# Substitutions at the interface between a nanobody and PriB

The target was PriB, a bacterial protein that helps restart stalled DNA replication. The site lay mostly on β-strands, where small and hydrophobic residues sat beside acidic and basic side chains.

Target sequence: MTNRLELSGIICRTPLRKVSPSGIPHCQFVLEHRSVQEEAGFHRQAWCQMPVIISGHENQAITHSITVGSAVTVRGFISCHKAKNGLSKMVLHAEQIELIDSGD

Starting nanobody: EVQLLESGGGLVQPGGSLRLSCAASGFNFKRYIISWVRQAPGKGPEWVSGIYVVFGKTYYAASVKGRFTISRDNSKNTLYLQMNSLRAEDTAVYYCARDAVDSDYFENAPRGQGTLVTVSS

Predicted starting complex, target first:
Amino acid sequence: MTNRLELSGIICRTPLRKVSPSGIPHCQFVLEHRSVQEEAGFHRQAWCQMPVIISGHENQAITHSITVGSAVTVRGFISCHKAKNGLSKMVLHAEQIELIDSGD
Amino acid sequence: EVQLLESGGGLVQPGGSLRLSCAASGFNFKRYIISWVRQAPGKGPEWVSGIYVVFGKTYYAASVKGRFTISRDNSKNTLYLQMNSLRAEDTAVYYCARDAVDSDYFENAPRGQGTLVTVSS
């Protein structure tokens, strides 16, 4: 079953690095997305703050190049996780992160 | 405090050109989509163009595409709308607004007081 998401935006919360008890490194951040979409003949602003996690040794090099304000494209899959308060959180599990050239 | 200030409006003949400016302050200019929205007398607001400032990604309504160009100067926190090949139907008050792509959100979006553009022979 297909579960592929590509999302571009700005990192709006400081990336946090952790190592799980099994020794697997993880990096967590929040990606703020804004765009103009066409829907049913209308232009609409799309906006979200997507929690992102990137895991595994092979993926950690990029995590040292990103910070709040970094512009990135993230590719991966989405899954919901139950938080401690019982509410579900949607998380983007990153398989690729690319820095984007900002148009300064 | 979020502030947007439009300028550059005026009277111009059909086929003429005009450049509008929008000075932004009080917020992180690069983080947002900032738009031009126009309102003709007796009509509802019409979204014209927008730019996602950090990426320089531009968007245009079909009615203005090819005639209008949105741009920005990040060092001056300023947005521009270059309007070419102006027509009578472009006559409106032009507003610079943050997060106001859908006209239904315009009333509650941070915006300026507007600048009047009149296209008349």

All structures came from modelling, and every effect on binding was predicted from them rather than measured. Residues are numbered sequentially along each chain, not by an antibody scheme.

## 1. p.Lys30Arg

With p.Lys30Arg in CDR1, computed binding went up relative to the starting nanobody. The lysine had only grazed target Ile10 and Asp104, whereas the arginine made a salt bridge with target Asp101 and a hydrogen bond to the backbone of target Gly69. Its broad guanidinium group probably allowed it to engage both partners at once. This variant became the running best.

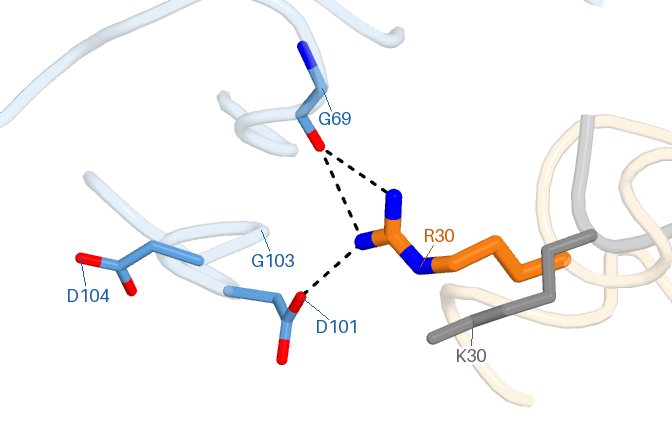
The p.Lys30Arg substitution, with the old side chain in gray, the new one in orange, and target Gly69, Asp101 and Asp104 in blue. Here and below, any dashes link polar atoms that lie close in one sampled model; a bond that most other predictions lack is treated as absent in the text.

## 2. p.Asp102Ser + p.Asp104Ser

The CDR3 pair p.Asp102Ser + p.Asp104Ser left computed binding about the same. Binder Asp102 gave up a salt bridge with target Arg44, binder Asp104 had no stable contact to lose, and neither serine found a lasting partner. The bridge therefore seemed dispensable, as exposed ion pairs often are. The pair was not kept.

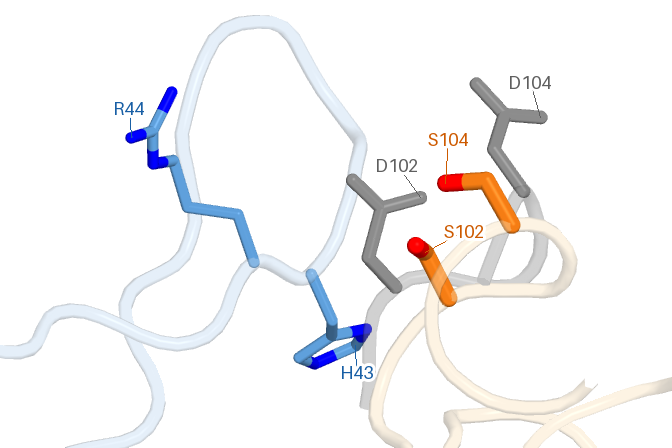
The p.Asp102Ser + p.Asp104Ser substitutions, shown with target His43 and Arg44.

## 3. p.Tyr52Trp + p.Asp99Glu

Combining p.Tyr52Trp in CDR2 with p.Asp99Glu in CDR3 sent computed binding down. Binder Tyr52 had rested against target Arg34, and the larger tryptophan also reached target Gly9, Ile10 and His33. The glutamate preserved the aspartate's salt bridge to target Arg34 and hydrogen bond to target Gln45, but no longer packed against that glutamine. Wider contact did not mean a better interface, though this variant could not show which substitution was responsible.

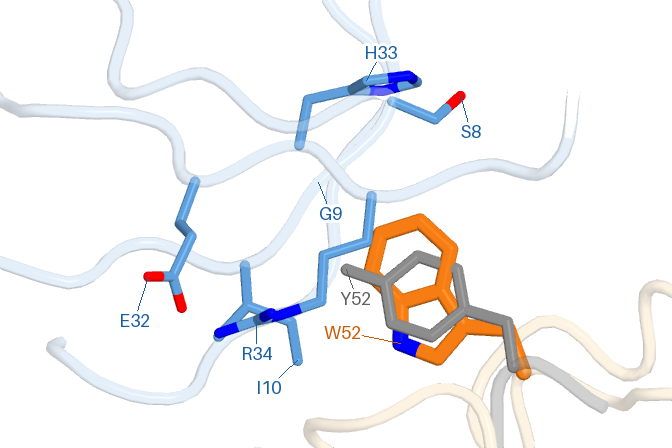
The p.Tyr52Trp substitution beside target Gly9, Ile10, His33 and Arg34.

## 4. p.Arg31Phe + p.Tyr59Asp

After p.Arg31Phe + p.Tyr59Asp, computed binding went down sharply. In CDR1, Arg31 had leaned on target Ile10, paired with target Glu32 and made a backbone hydrogen bond to target Arg34, despite their like charges. In CDR2, Tyr59 had covered target Val36. The variant could not be placed reliably, so its contacts were unknown. Phenylalanine cannot form a salt bridge and aspartate is a poor partner for valine, so either could have contributed.

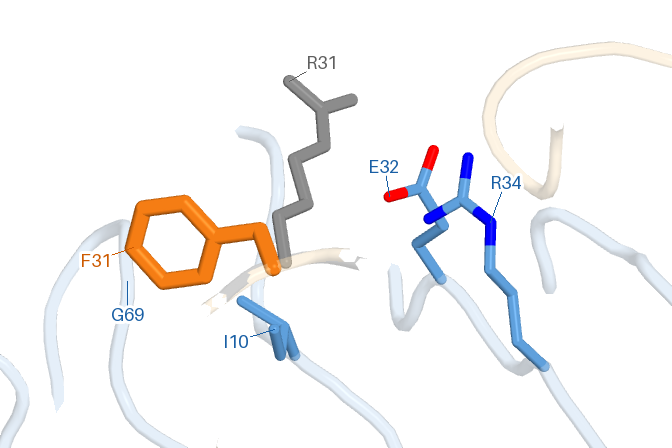
The p.Arg31Phe substitution, laid onto the earlier design's pose, with target Ile10, Glu32 and Arg34.

## 5. p.Asp99Glu

On its own, p.Asp99Glu lowered computed binding. Where the aspartate had bonded to target Arg34 and Gln45, the glutamate only brushed them. It had kept those bonds in variant 3, but both variants lost the packing against target Gln45. Since the charge was unchanged, the extra methylene probably made the side chain too long to sit well here.

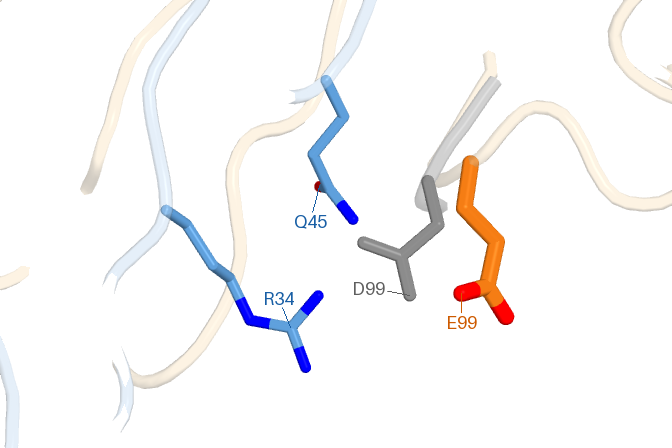
The p.Asp99Glu substitution next to target Arg34 and Gln45.

## 6. p.Phe55Ser

The CDR2 substitution p.Phe55Ser brought a large fall in computed binding. The phenylalanine ring had lain across target Ser8, Gly9, Ala71 and Ile100, and with serine no dependable binding arrangement emerged. Small residues such as glycine and alanine leave room for a flat ring to approach the strands closely. Serine was presumably too short and polar to cover this patch.

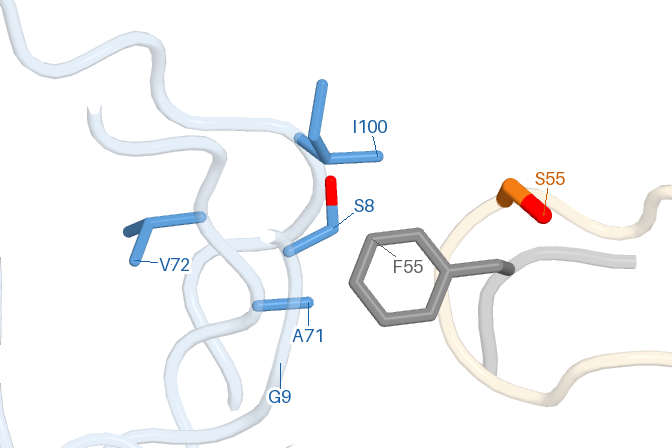
The p.Phe55Ser substitution, superimposed on the earlier design's pose, with target Ser8, Gly9, Ala71 and Ile100.

## 7. p.Arg30Lys + p.Phe106Tyr

With p.Arg30Lys + p.Phe106Tyr, computed binding dropped steeply. The arginine's links to target Gly69 and Asp101 gave way to a salt bridge between the lysine and target Asp104, and binder Val54 lost contact with target Ala71. Position 106, in CDR3, had no persistent target contact with either ring. The visible losses lay around binder positions 30 and 54, but an indirect effect of the tyrosine remained possible.

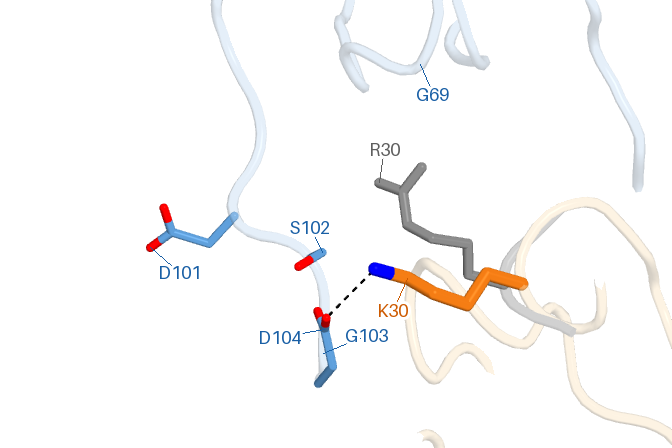
The p.Arg30Lys substitution near target Gly69, Asp101 and Asp104.

## 8. p.Val54Ile

Conservative as it was, p.Val54Ile in CDR2 took computed binding down. The valine had fitted against target Ile10, Ala71 and Asp101; the isoleucine met target Ile10 and Ser102, and the nanobody shifted. Binder Arg30 lost its bonds to target Gly69 and Asp101, while binder Arg31 came away from target Ile10. The space appeared tight enough for an extra carbon to displace the neighbouring CDR1 contacts.

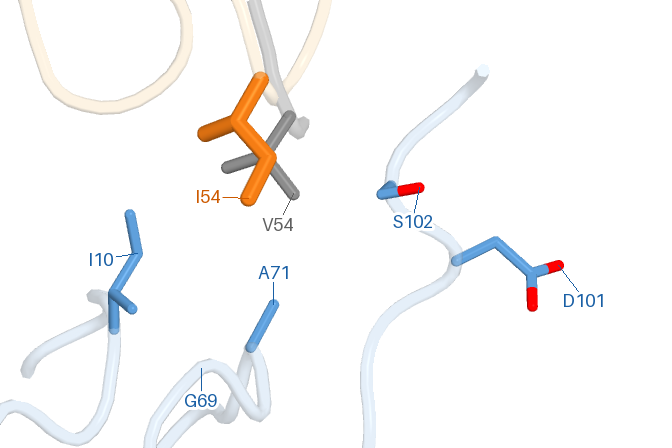
The p.Val54Ile substitution among target Ile10, Ala71, Asp101 and Ser102.

## 9. p.Arg30Lys + p.Tyr59Phe

The combination p.Arg30Lys + p.Tyr59Phe drove computed binding far down. The lysine kept the salt bridge with target Asp101 but lacked the hydrogen bond to target Gly69. The phenylalanine still covered target Val36, as the tyrosine had. These modest changes did not fully explain so large a fall, and a role for the tyrosine hydroxyl could not be excluded.

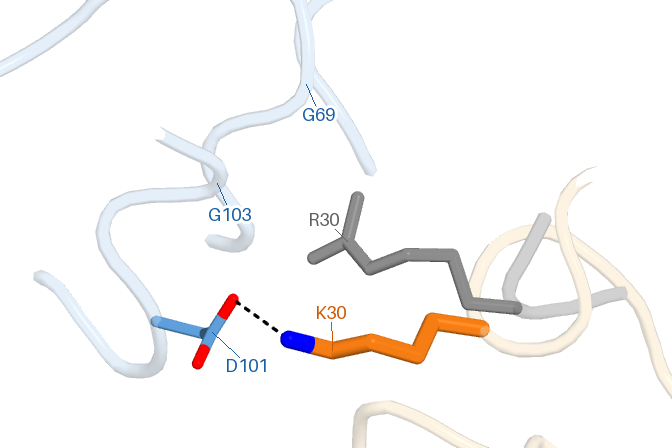
The p.Arg30Lys substitution with target Gly69, Asp101 and Gly103.

## 10. p.Asp102Ser + p.Tyr105Glu

With p.Asp102Ser + p.Tyr105Glu in CDR3, computed binding went up. The salt bridge to target Arg44 was lost, and the serine only skimmed target His43. Binder Tyr105 had lacked a stable partner, but the glutamate hydrogen-bonded to the backbone of target Gln45, and binder Ile33 gained contact with that same residue.

A carboxylate is a good acceptor for a backbone amide, so a closer fit around target Gln45 was a plausible explanation, although neither substitution was tested alone. Both joined Arg30 in the new running best.

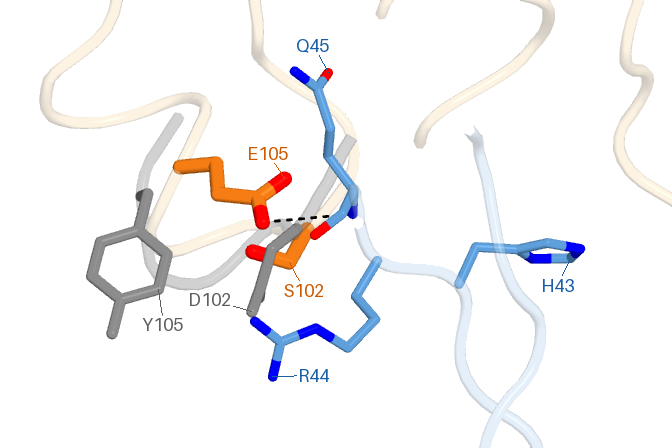
The p.Asp102Ser + p.Tyr105Glu substitutions beside target His43, Arg44 and Gln45.

## 11. p.Tyr59Met + p.Asp99Gly

Introducing p.Tyr59Met + p.Asp99Gly cut computed binding heavily. The tyrosine had shielded target Val36 and the aspartate had held target Arg34 and Gln45, but the new complex was too uncertain to assign contacts. Glycine has no side chain to make those polar bonds and may have loosened CDR3, while methionine replaced a rigid ring with a flexible chain. Their effects could not be separated.

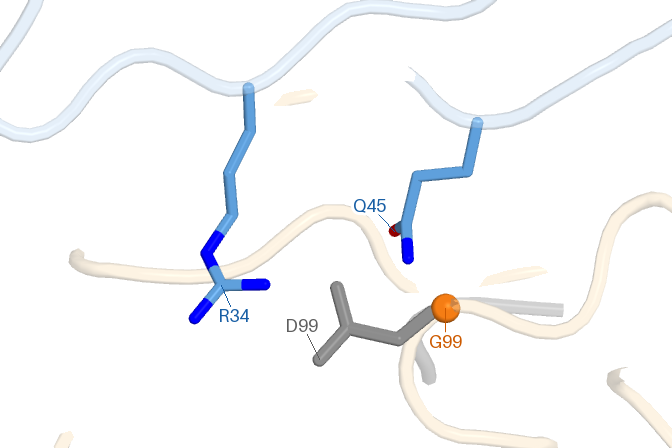
The p.Asp99Gly substitution, shown with target Arg34 and Gln45.

## 12. p.Ile33Arg + p.Phe55Leu

For p.Ile33Arg + p.Phe55Leu, computed binding went down a long way. Ile33, in CDR1, had nestled against target Arg34, Ser35, Val36 and Gln45, and binder Phe55 had covered the patch around target Gly9 and Ala71. No trustworthy placement was found for the variant. The arginine may have brought unwelcome bulk and positive charge beside target Arg34, and leucine may have covered less surface than the ring.

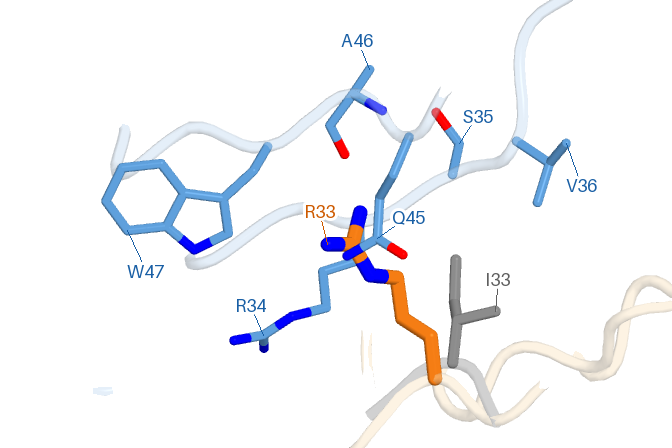
The p.Ile33Arg substitution, laid onto the earlier design's pose, with target Arg34, Ser35, Val36 and Gln45.

## 13. p.Arg30Lys

The reversion p.Arg30Lys, made alone, reduced computed binding. The bonds to target Gly69 and Asp101 disappeared, leaving only glancing contact with target Ile10 and Ser102. Lysine had found an aspartate in variants 7 and 9, but it never bonded to the target Gly69 backbone, which probably helped set arginine apart. The larger falls in those variants hinted that their accompanying substitutions also carried a cost, though the running best had since changed.

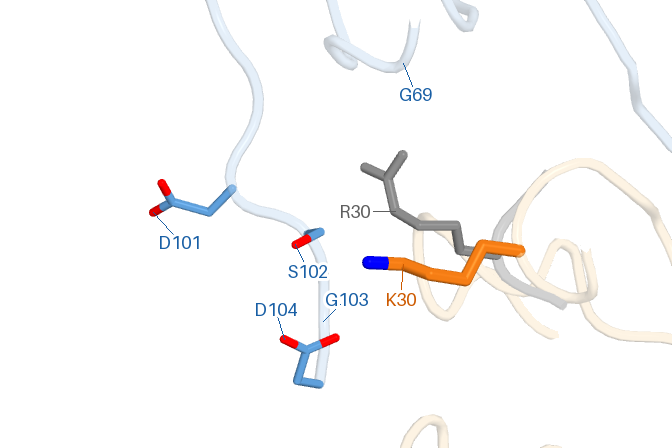
The p.Arg30Lys substitution alongside target Gly69, Asp101 and Ser102.

## 14. p.Tyr52Leu + p.Tyr59Asn

The CDR2 pair p.Tyr52Leu + p.Tyr59Asn lowered computed binding greatly. The tyrosines had lain against target Arg34 and Val36, respectively, and without them the nanobody had no well-defined position. Aromatic rings offer broad faces to both arginine and aliphatic side chains, which the smaller replacements probably could not match. Either loss might have dominated.

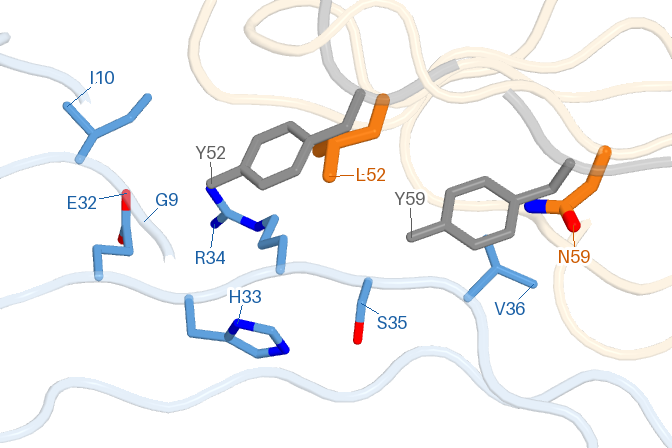
The p.Tyr52Leu + p.Tyr59Asn substitutions with target Ile10, Arg34, Ser35 and Val36.

## 15. p.Ile33Pro + p.Tyr59Glu

When p.Ile33Pro + p.Tyr59Glu was tried, computed binding fell sharply. Both original side chains had touched target Val36, with the isoleucine extending along that strand to target Arg34. The variant's contacts could not be established. Proline might have distorted the end of CDR1, and glutamate would have put a charge beside a hydrophobic residue.

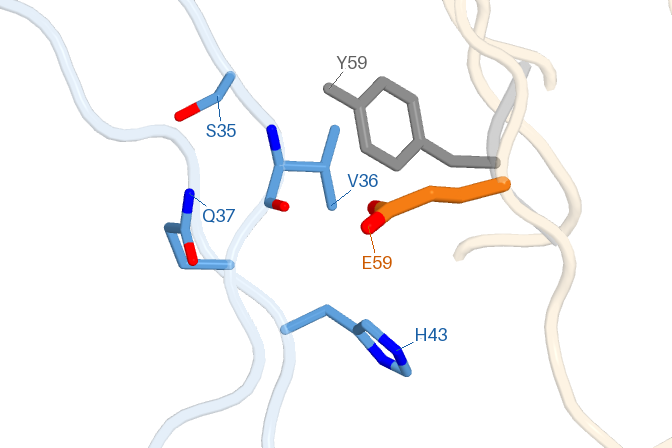
The p.Tyr59Glu substitution, superimposed on the earlier design's pose, with target Ser35, Val36, Gln37 and His43.

## 16. p.Asp99Lys

Reversing a CDR3 charge with p.Asp99Lys moved computed binding down. The lysine still lay against target Gln45, but the hydrogen bond to it and the salt bridge to target Arg34 were gone. Binder Ile33 and Glu105 also lost their hold on target Gln45. Together with variant 5, this suggested that the position depended on both negative charge and short reach.

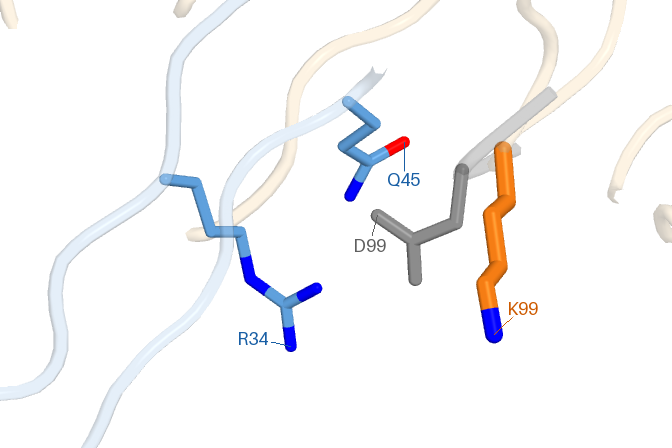
The p.Asp99Lys substitution near target Arg34 and Gln45.

## 17. p.Ile33Phe + p.Tyr59Pro

With p.Ile33Phe + p.Tyr59Pro, computed binding went down steeply. The isoleucine and tyrosine had covered the surface around target Val36, and their replacements gave no reliable model of the complex. Phenylalanine may have been too bulky, while proline removed an aromatic face and could have disturbed the binder's backbone. Neither effect was isolated.

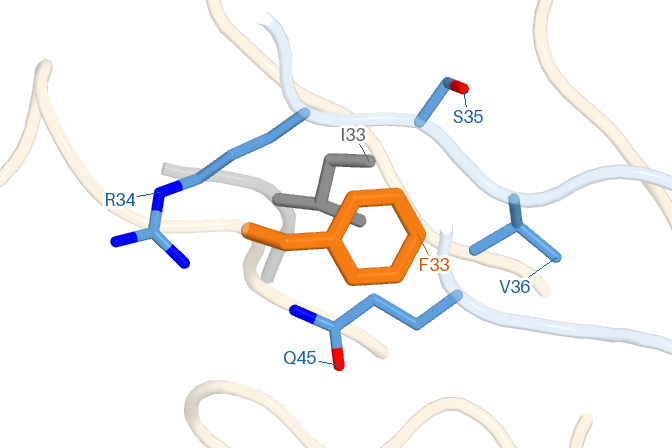
The p.Ile33Phe substitution beside target Arg34, Ser35, Val36 and Gln45.

## What the predictions favored

The best design overall was variant 10, carrying p.Lys30Arg + p.Asp102Ser + p.Tyr105Glu. Its computed binding was far above that of the starting nanobody, and its interface was predicted with moderate confidence.

Final nanobody: EVQLLESGGGLVQPGGSLRLSCAASGFNFRRYIISWVRQAPGKGPEWVSGIYVVFGKTYYAASVKGRFTISRDNSKNTLYLQMNSLRAEDTAVYYCARDAVSSDEFENAPRGQGTLVTVSS

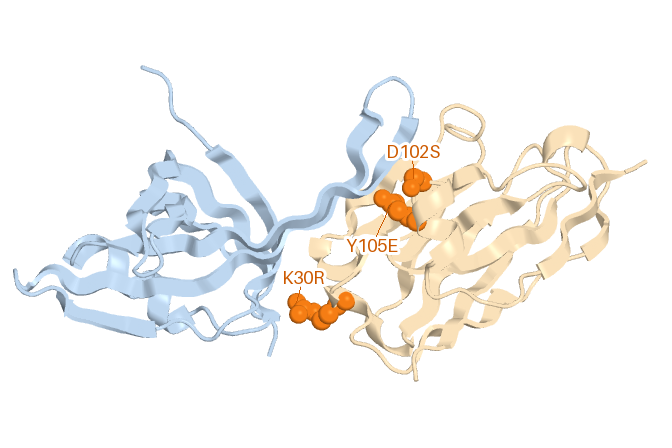
The whole final complex, with PriB in pale blue, the nanobody in pale orange, and the side chains that differ from the start as orange spheres.

The clearest preferences came from single substitutions. The predictions favored arginine at binder position 30 to link target Gly69 and Asp101, a compact valine at 54 beside target Ile10, and phenylalanine at 55 over target Gly9, Ala71 and Ile100. At binder position 99 they favored the short, acidic aspartate, facing target Arg34 and Gln45.

Paired substitutions gave less direct support for keeping binder Arg31 opposite target Glu32, and binder Ile33, Tyr52 and Tyr59 as hydrophobic and aromatic cover for the target strand from Arg34 to Val36. Binder Glu105, reaching the target Gln45 backbone, was favored together with Ser102, whereas the salt bridge to target Arg44 appeared expendable.

The predictions argued against stripping aromatic rings from CDR2, reversing the charge at binder position 99, and combinations that put charge or proline at binder positions 33 or 59. Even arginine to lysine, valine to isoleucine and aspartate to glutamate lowered computed binding, so this surface seemed to select for side-chain length and shape as well as chemical class.